# Minibinder variants against a Bacillus cereus deacetylase

The target was probable N-acetyl-alpha-D-glucosaminyl L-malate deacetylase 2 from Bacillus cereus.

Target sequence: MERHVLVVFPHPDDEAYAAGGTIRLLTDQGVPVTYACGTLGQMGRNMGKNVFANRETIPHIRKKELKDACEAMGIKDLRMLGFHDKTLEFEDVDFVADKIEAIIQEVNPSRIITFYPEHGVHPDHNAFGRAVVRAVSRMPKEERPVIHAVAITKNREAVLGEPDVVNNISEVFDHKLTALGAHRSQTEAMLEDTHAKIKNKDAATLKWLQLEQFWTYKWE

Starting binder, the first reference: QNEDPRDFIVWHALVHMDDDEAREEIRRDVDEGDLPNDALSAIALLLAHFAGEGAEMLEAIEDASDEEIKAKIREYLDR

Backbone model:
Amino acid sequence: MERHVLVVFPHPDDEAYAAGGTIRLLTDQGVPVTYACGTLGQMGRNMGKNVFANRETIPHIRKKELKDACEAMGIKDLRMLGFHDKTLEFEDVDFVADKIEAIIQEVNPSRIITFYPEHGVHPDHNAFGRAVVRAVSRMPKEERPVIHAVAITKNREAVLGEPDVVNNISEVFDHKLTALGAHRSQTEAMLEDTHAKIKNKDAATLKWLQLEQFWTYKWE
Amino acid sequence: QNEDPRDFIVWHALVHMDDDEAREEIRRDVDEGDLPNDALSAIALLLAHFAGEGAEMLEAIEDASDEEIKAKIREYLDR
Repeated sequence: MERHVLVVFPHPDDEAYAAGGTIRLLTDQGVPVTYACGTLGQMGRNMGKNVFANRETIPHIRKKELKDACEAMGIKDLRMLGFHDKTLEFEDVDFVADKIEAIIQEVNPSRIITFYPEHGVHPDHNAFGRAVVRAVSRMPKEERPVIHAVAITKNREAVLGEPDVVNNISEVFDHKLTALGAHRSQTEAMLEDTHAKIKNKDAATLKWLQLEQFWTYKWE
Repeated sequence: QNEDPRDFIVWHALVHMDDDEAREEIRRDVDEGDLPNDALSAIALLLAHFAGEGAEMLEAIEDASDEEIKAKIREYLDR
């Protein structure tokens, strides 16, 4: 059984989209999972059918949503790092890496899940991926956790090759959907459409709920 | 070439960025790509929700053709 998995993403909902099934599979096996979330998604908007949030209330709402998502995925250790949404690319990479390193030293993970540097599309995704790599690079090579990274750029396979970690999450996709649904301010209407497509047996939608893909970060 | 139609996180990221380059990338993907219906629906719903029009879009795409969904996406990108 794996010792401890550290999940590192900048925005509430990144974890549910990228790794919600993988996380639930790990927690169902009794693997401890710590989630270090960079921001409270302060620049997000109410994306539900009815307006129930504004710019001043959205961080409080998203904090509650994040905790509910963690419950759905079986995460018992949530770390909110307190950065502001859309500003992570301007932070000193070593400052962010210091915070991540402190968590690594505390929990001693065997694996870290994050965004692949330069392959996250969003500047905040790339900034957090860089900070994870920086923090791990400070460790002796023999002590480094394995980094499994999400890559979502169009050229990801041309540059990185095919994903070498492909997790079938079919047995827990309901938990992934529950975790996504917990982020109600961001997902409510999209998930209503998704549930309708599941009911109608839409093949592309069902395939999307079956796999989560990662690249093992390669040093050097 | 390496686009995974199931990769919803890329569409969420681009819509959240909401800058001229992100909008142009979405437009290019819609115009030049062979995006499946679920990708088009996701993009349209995300854009509409950021504009406060998610309920209207959910209704509008129920029986919409791919070309009708693309037209709605372009409308949002032009705002």

All structures and outcomes below were computed predictions, untested by experiment.

## 1. p.Ser41Asp

Binder Ser41, in helix 3, hydrogen-bonded to target Lys197. By the model's reckoning, the p.Ser41Asp design was probably a weaker binder than the reference, which was retained. The aspartate formed a salt bridge with Lys197 but lay near target Asp193, so repulsion may have outweighed the attraction.

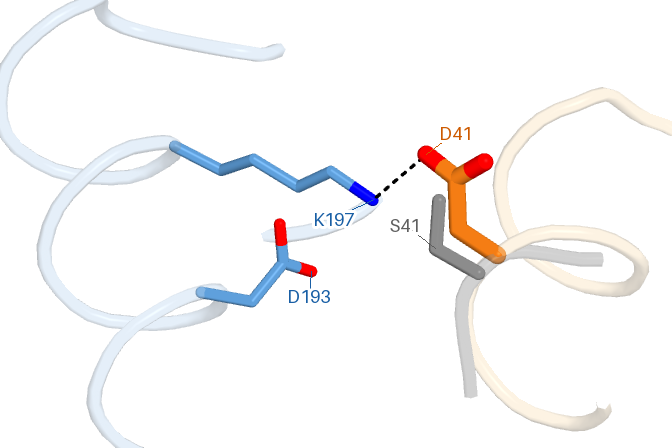
The p.Ser41Asp site, with the old side chain gray, the new one orange, and target Asp193 and Lys197 blue. These views use one predicted model apiece and draw its polar contacts as dashes; the text goes by what most predictions agree on, which may be fewer bonds.

## 2. p.Asn2Asp and p.Arg6Phe

The binder's loop residue Asn2 grazed target Lys154, while Arg6 in helix 1 rested against target Trp208. When both edits were introduced, predicted binding was greatly weakened, and they were dropped. The binder could not be placed reliably, leaving no contacts to explain the loss.

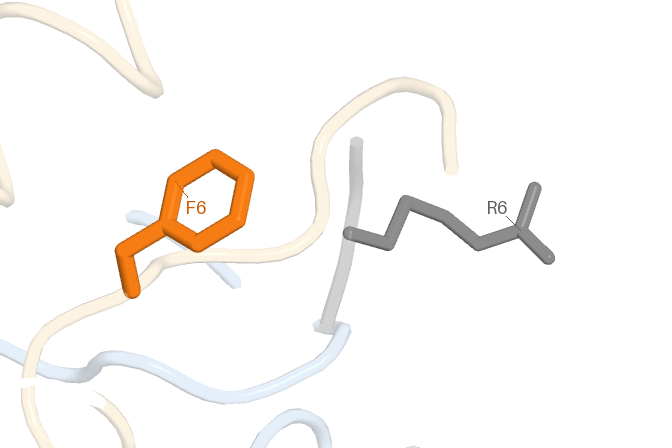
The p.Arg6Phe site, with the old binder overlaid on the new pose and no target residue near enough to draw.

## 3. p.Arg6Asn

Binder Arg6, which lay against target Trp208, was changed alone. Modelled binding improved greatly, and this design became the reference. Asn6 hydrogen-bonded to the backbone of target Ala151 and touched Ile152, while binder Asp4 gained a salt bridge to target Arg156. A smaller, uncharged side chain probably let this end of helix 1 settle against the target's strands.

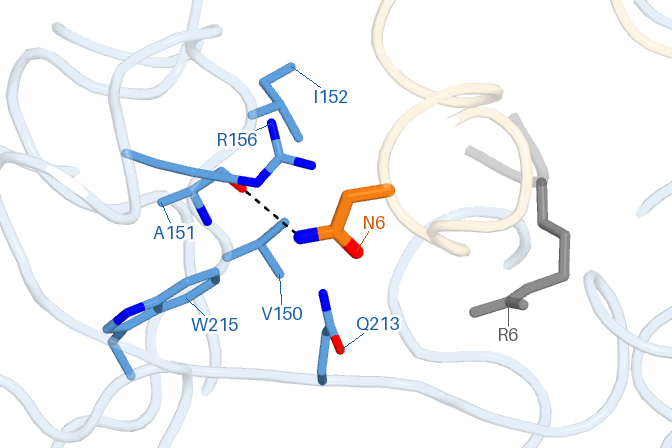
The p.Arg6Asn site near target Ala151, Ile152 and Arg156, with the old binder overlaid on the new pose.

## 4. p.Leu46Phe and p.Phe50Asp

In binder helix 3, Leu46 contacted target Met190, and Phe50 met target Arg45 and Gln186. The model rated this design a weaker binder than the reference, so it was set aside. Phe46 still touched Met190 and Asp50 formed a salt bridge with Arg45, but binder His12 lost its hydrogen bond to target Asp13. Either the added bulk or the new charge may have unsettled the fit.

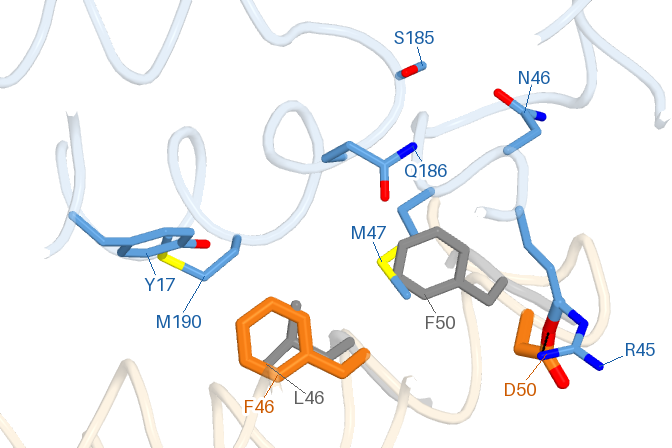
The p.Leu46Phe and p.Phe50Asp sites with target Arg45, Gln186 and Met190.

## 5. p.Met17Ser and p.His49Ile

Binder Met17 in helix 1 lay against target Val121, His122 and Pro123. Binder His49 in helix 3 touched target Gln186 and Ala189, among others, and hydrogen-bonded to the Ser185 backbone. With these edits, predicted binding was greatly weakened, and the reference stood. No dependable pose emerged. Losing methionine's nonpolar packing or histidine's hydrogen bonding could have been responsible.

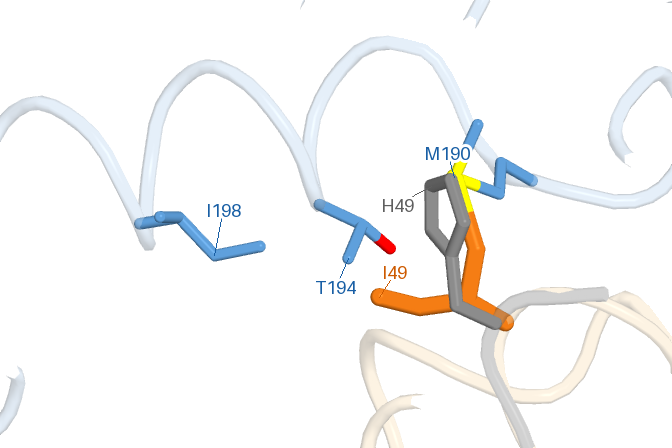
The p.His49Ile site with target Met190, Thr194 and Ile198, the old binder overlaid on the new pose.

## 6. p.Glu3Gln and p.Ile9Met

The binder's loop residue Glu3 touched target Lys207, and Ile9 in helix 1 nestled among target Tyr17, Ala18 and Ile152. Computed binding deteriorated versus the reference, and neither edit was kept. Gln3 only brushed target Trp208. Met9 additionally reached target Phe115, but binder His12 lost its bond to target Asp13. Branched isoleucine may have fitted better than flexible methionine, although that edit was not isolated.

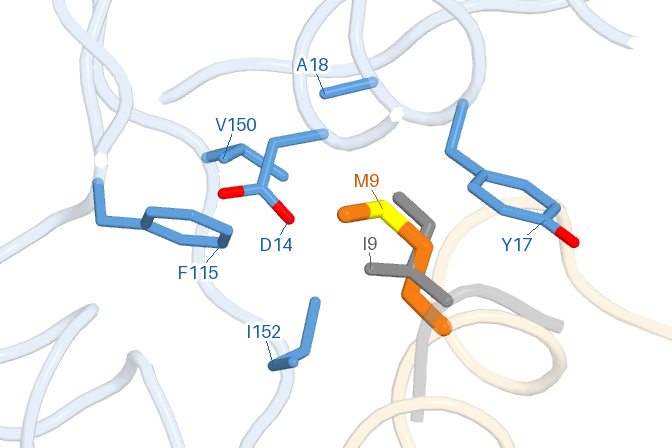
The p.Ile9Met site with target Tyr17, Ala18, Phe115 and Ile152.

## 7. p.Val10Ala and p.His16Glu

In binder helix 1, Val10 touched target Ile152, and His16 hydrogen-bonded to target Asp85, Lys86 and His122. By the model's estimate, this design was a far stronger binder, and it became the reference. Ala10 still touched Ile152, whereas Glu16 lost those bonds and sat near the like-charged Asp85. These local contacts did not explain the gain. Smaller side chains may have let the binder reseat, since its Pro5 now met target Trp208 and its Asp38 formed a salt bridge with target Lys197.

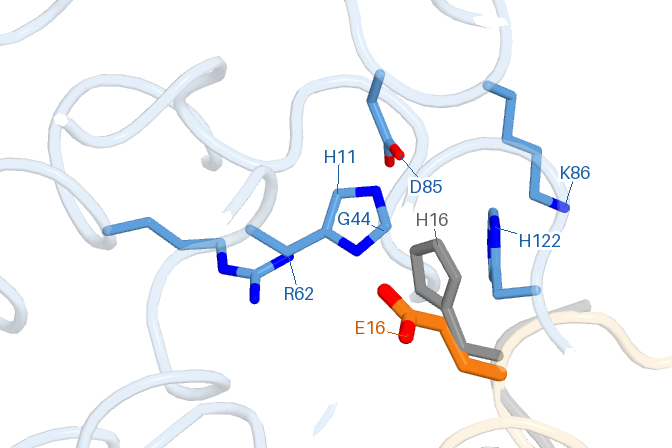
The p.His16Glu site with target Asp85, Lys86 and His122.

## 8. p.Phe8Leu and p.Asp38Tyr

Binder Phe8 in helix 1 leaned on target Trp208, and Asp38 in helix 3 formed salt bridges with target Lys197 and Lys201. Introducing the edits left predicted binding essentially unchanged, and the reference remained. Leu8 contacted target Tyr17, Met190 and Trp208, while Tyr38 met target Lys197, Ala204 and Trp208. Added packing perhaps offset the lost salt bridges.

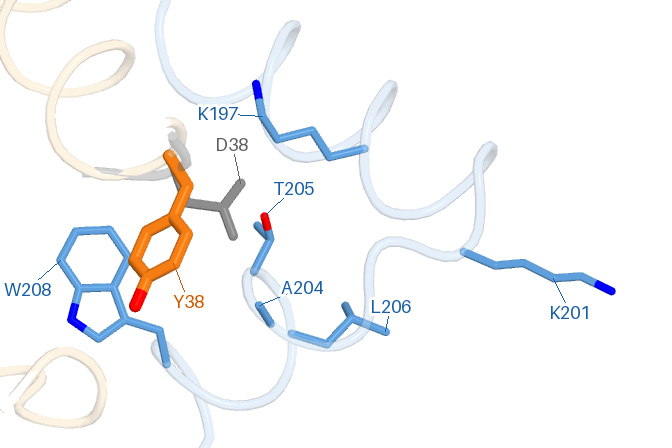
The p.Asp38Tyr site with target Lys197, Ala204 and Trp208.

## 9. p.His12Arg and p.Asp38Ser

Binder His12 in helix 1 hydrogen-bonded to target Asp13 and touched Tyr17; binder Asp38 paired with target Lys197 and Lys201. Modelled binding held steady, and the edits were not adopted. Arg12 kept the Tyr17 contact and formed a salt bridge with Asp13, while Ser38 merely touched Lys197. Charge pairing gained at one site may have balanced that lost at the other.

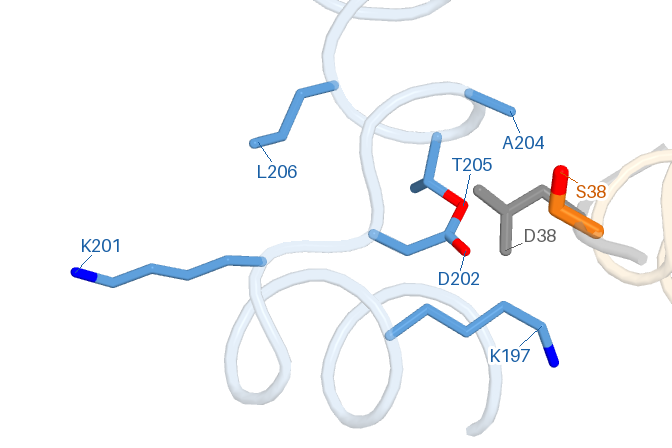
The p.Asp38Ser site with target Lys197 and Lys201.

## 10. p.Leu45Ile

Binder Leu45 in helix 3 sat against target Ala189, Met190 and Asp193. The model judged this design as good a binder as the reference, which stayed. Isoleucine touched the same residues, suggesting that this patch accepted either aliphatic shape.

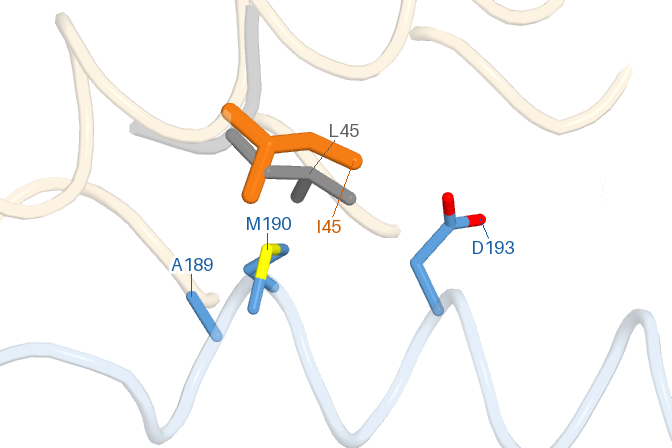
The p.Leu45Ile site with target Ala189, Met190 and Asp193.

## 11. p.Ala42Phe and p.Phe50Ala

In binder helix 3, Ala42 touched target Met190, and Phe50 lay against target Arg45, Met47 and Gln186. When these edits were made, predicted binding improved, giving a new reference. Phe42 reached target Tyr17, Met190 and Trp208. Ala50 still touched Arg45, and its backbone hydrogen-bonded to target Asn46. Filling the hydrophobic patch plausibly helped, though reduced bulk at position 50 could also have contributed.

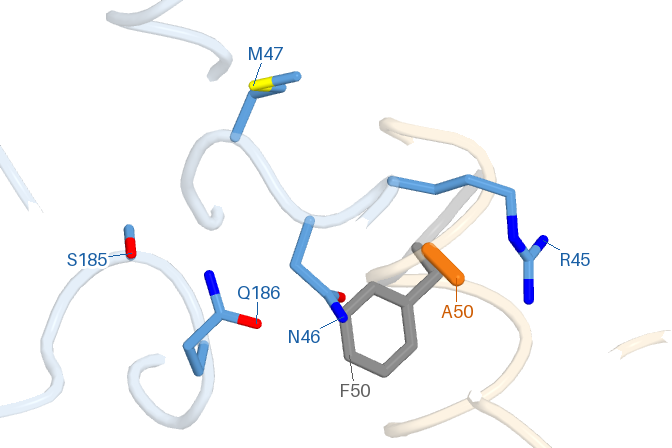
The p.Phe50Ala site with target Arg45, Asn46 and Met47.

## 12. p.Asp4Glu and p.Asn6Leu

The binder's loop residue Asp4 paired with target Arg156, and Asn6 hydrogen-bonded to target Ala151 and Gln213. Computed binding held level with the reference, which was kept. Glu4 paired with target Lys207 instead, and Leu6 contacted target Ile152, Arg156, Gln213 and Trp215. Packing apparently could substitute for hydrogen bonding at position 6.

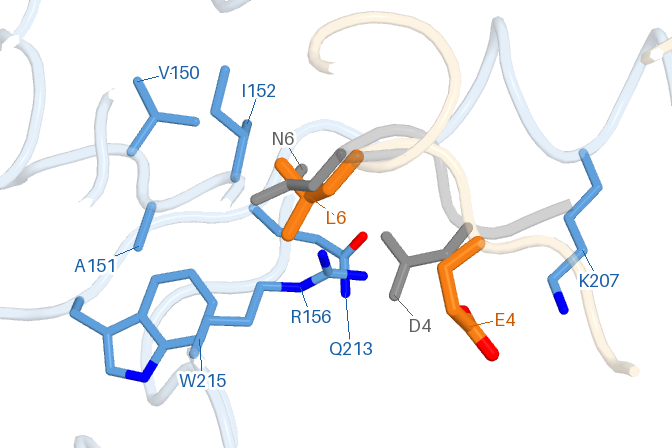
The p.Asp4Glu and p.Asn6Leu sites with target Ile152, Arg156 and Lys207, the old binder overlaid on the new pose.

## 13. p.Glu16Thr and p.Asp38Tyr

Binder Glu16 now hydrogen-bonded to target Asn46 and Lys86 and lay near Asp13; binder Asp38 touched target Lys197 and Leu206. The design was predicted to bind about as well as the reference and was not carried forward. Thr16 made only glancing contacts, and Tyr38 met target Thr205 and Trp208. Relief of charge repulsion may have compensated for the lost bonds.

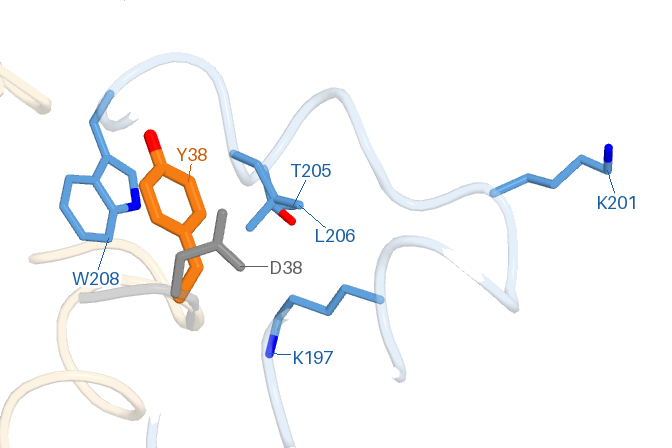
The p.Asp38Tyr site with target Thr205 and Trp208.

## 14. p.Ser41His and p.Ala55Trp

Binder Ser41 hydrogen-bonded to target Lys197, and Ala55 in helix 4 shared a backbone hydrogen bond with target Lys49. The edits left modelled binding essentially unchanged, and the reference stood. His41 hydrogen-bonded to target Asp193, while Trp55 bonded to target Glu188 and touched Glu192. Binder Asp18 lost its salt bridge to target Arg45, so gains and losses possibly cancelled.

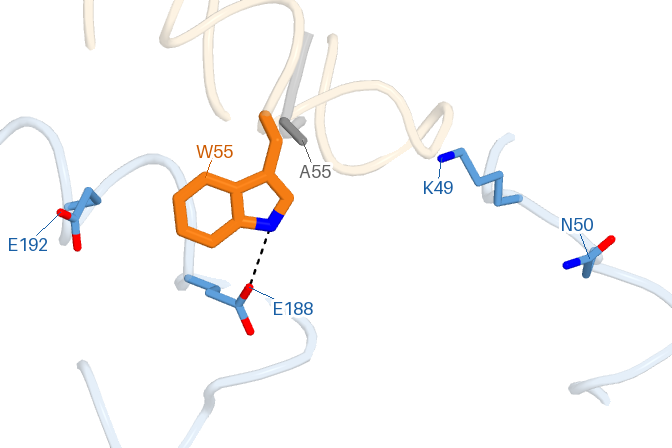
The p.Ala55Trp site with target Lys49, Glu188 and Glu192.

## What the predictions favored

Design 11 was the best overall, with far stronger predicted binding than the start. It carried p.Arg6Asn, p.Val10Ala, p.His16Glu, p.Ala42Phe and p.Phe50Ala.

Final sequence: QNEDPNDFIAWHALVEMDDDEAREEIRRDVDEGDLPNDALSFIALLLAHAAGEGAEMLEAIEDASDEEIKAKIREYLDR

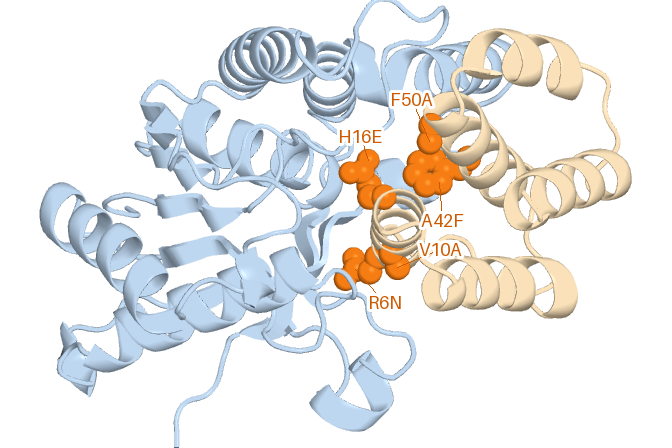
The final complex, with the target pale blue, the binder pale orange, and side chains differing from the start as orange spheres.

Binder helices 1 and 3 carried most of the interface. In helix 1, the predictions most clearly favored a medium-sized, uncharged residue at position 6, beside target Ile152. They also favored Ala10 and Glu16 as a pair, although glutamate itself appeared replaceable. The best design retained nonpolar Ile9 and Met17, and a hydrogen-bond donor at position 12 facing target Asp13.

In helix 3, the predictions favored an aromatic residue at position 42, against target Tyr17, Met190 and Trp208, together with a small one at 50. Position 45 accepted leucine or isoleucine, and 38 appeared tolerant.

An acid at binder position 41, beside target Asp193, was probably unfavorable. The other changes to avoid were seen only in pairs: binder Phe46 with Asp50, Gln3 with Met9 and, most severely, Asp2 with Phe6 and Ser17 with Ile49.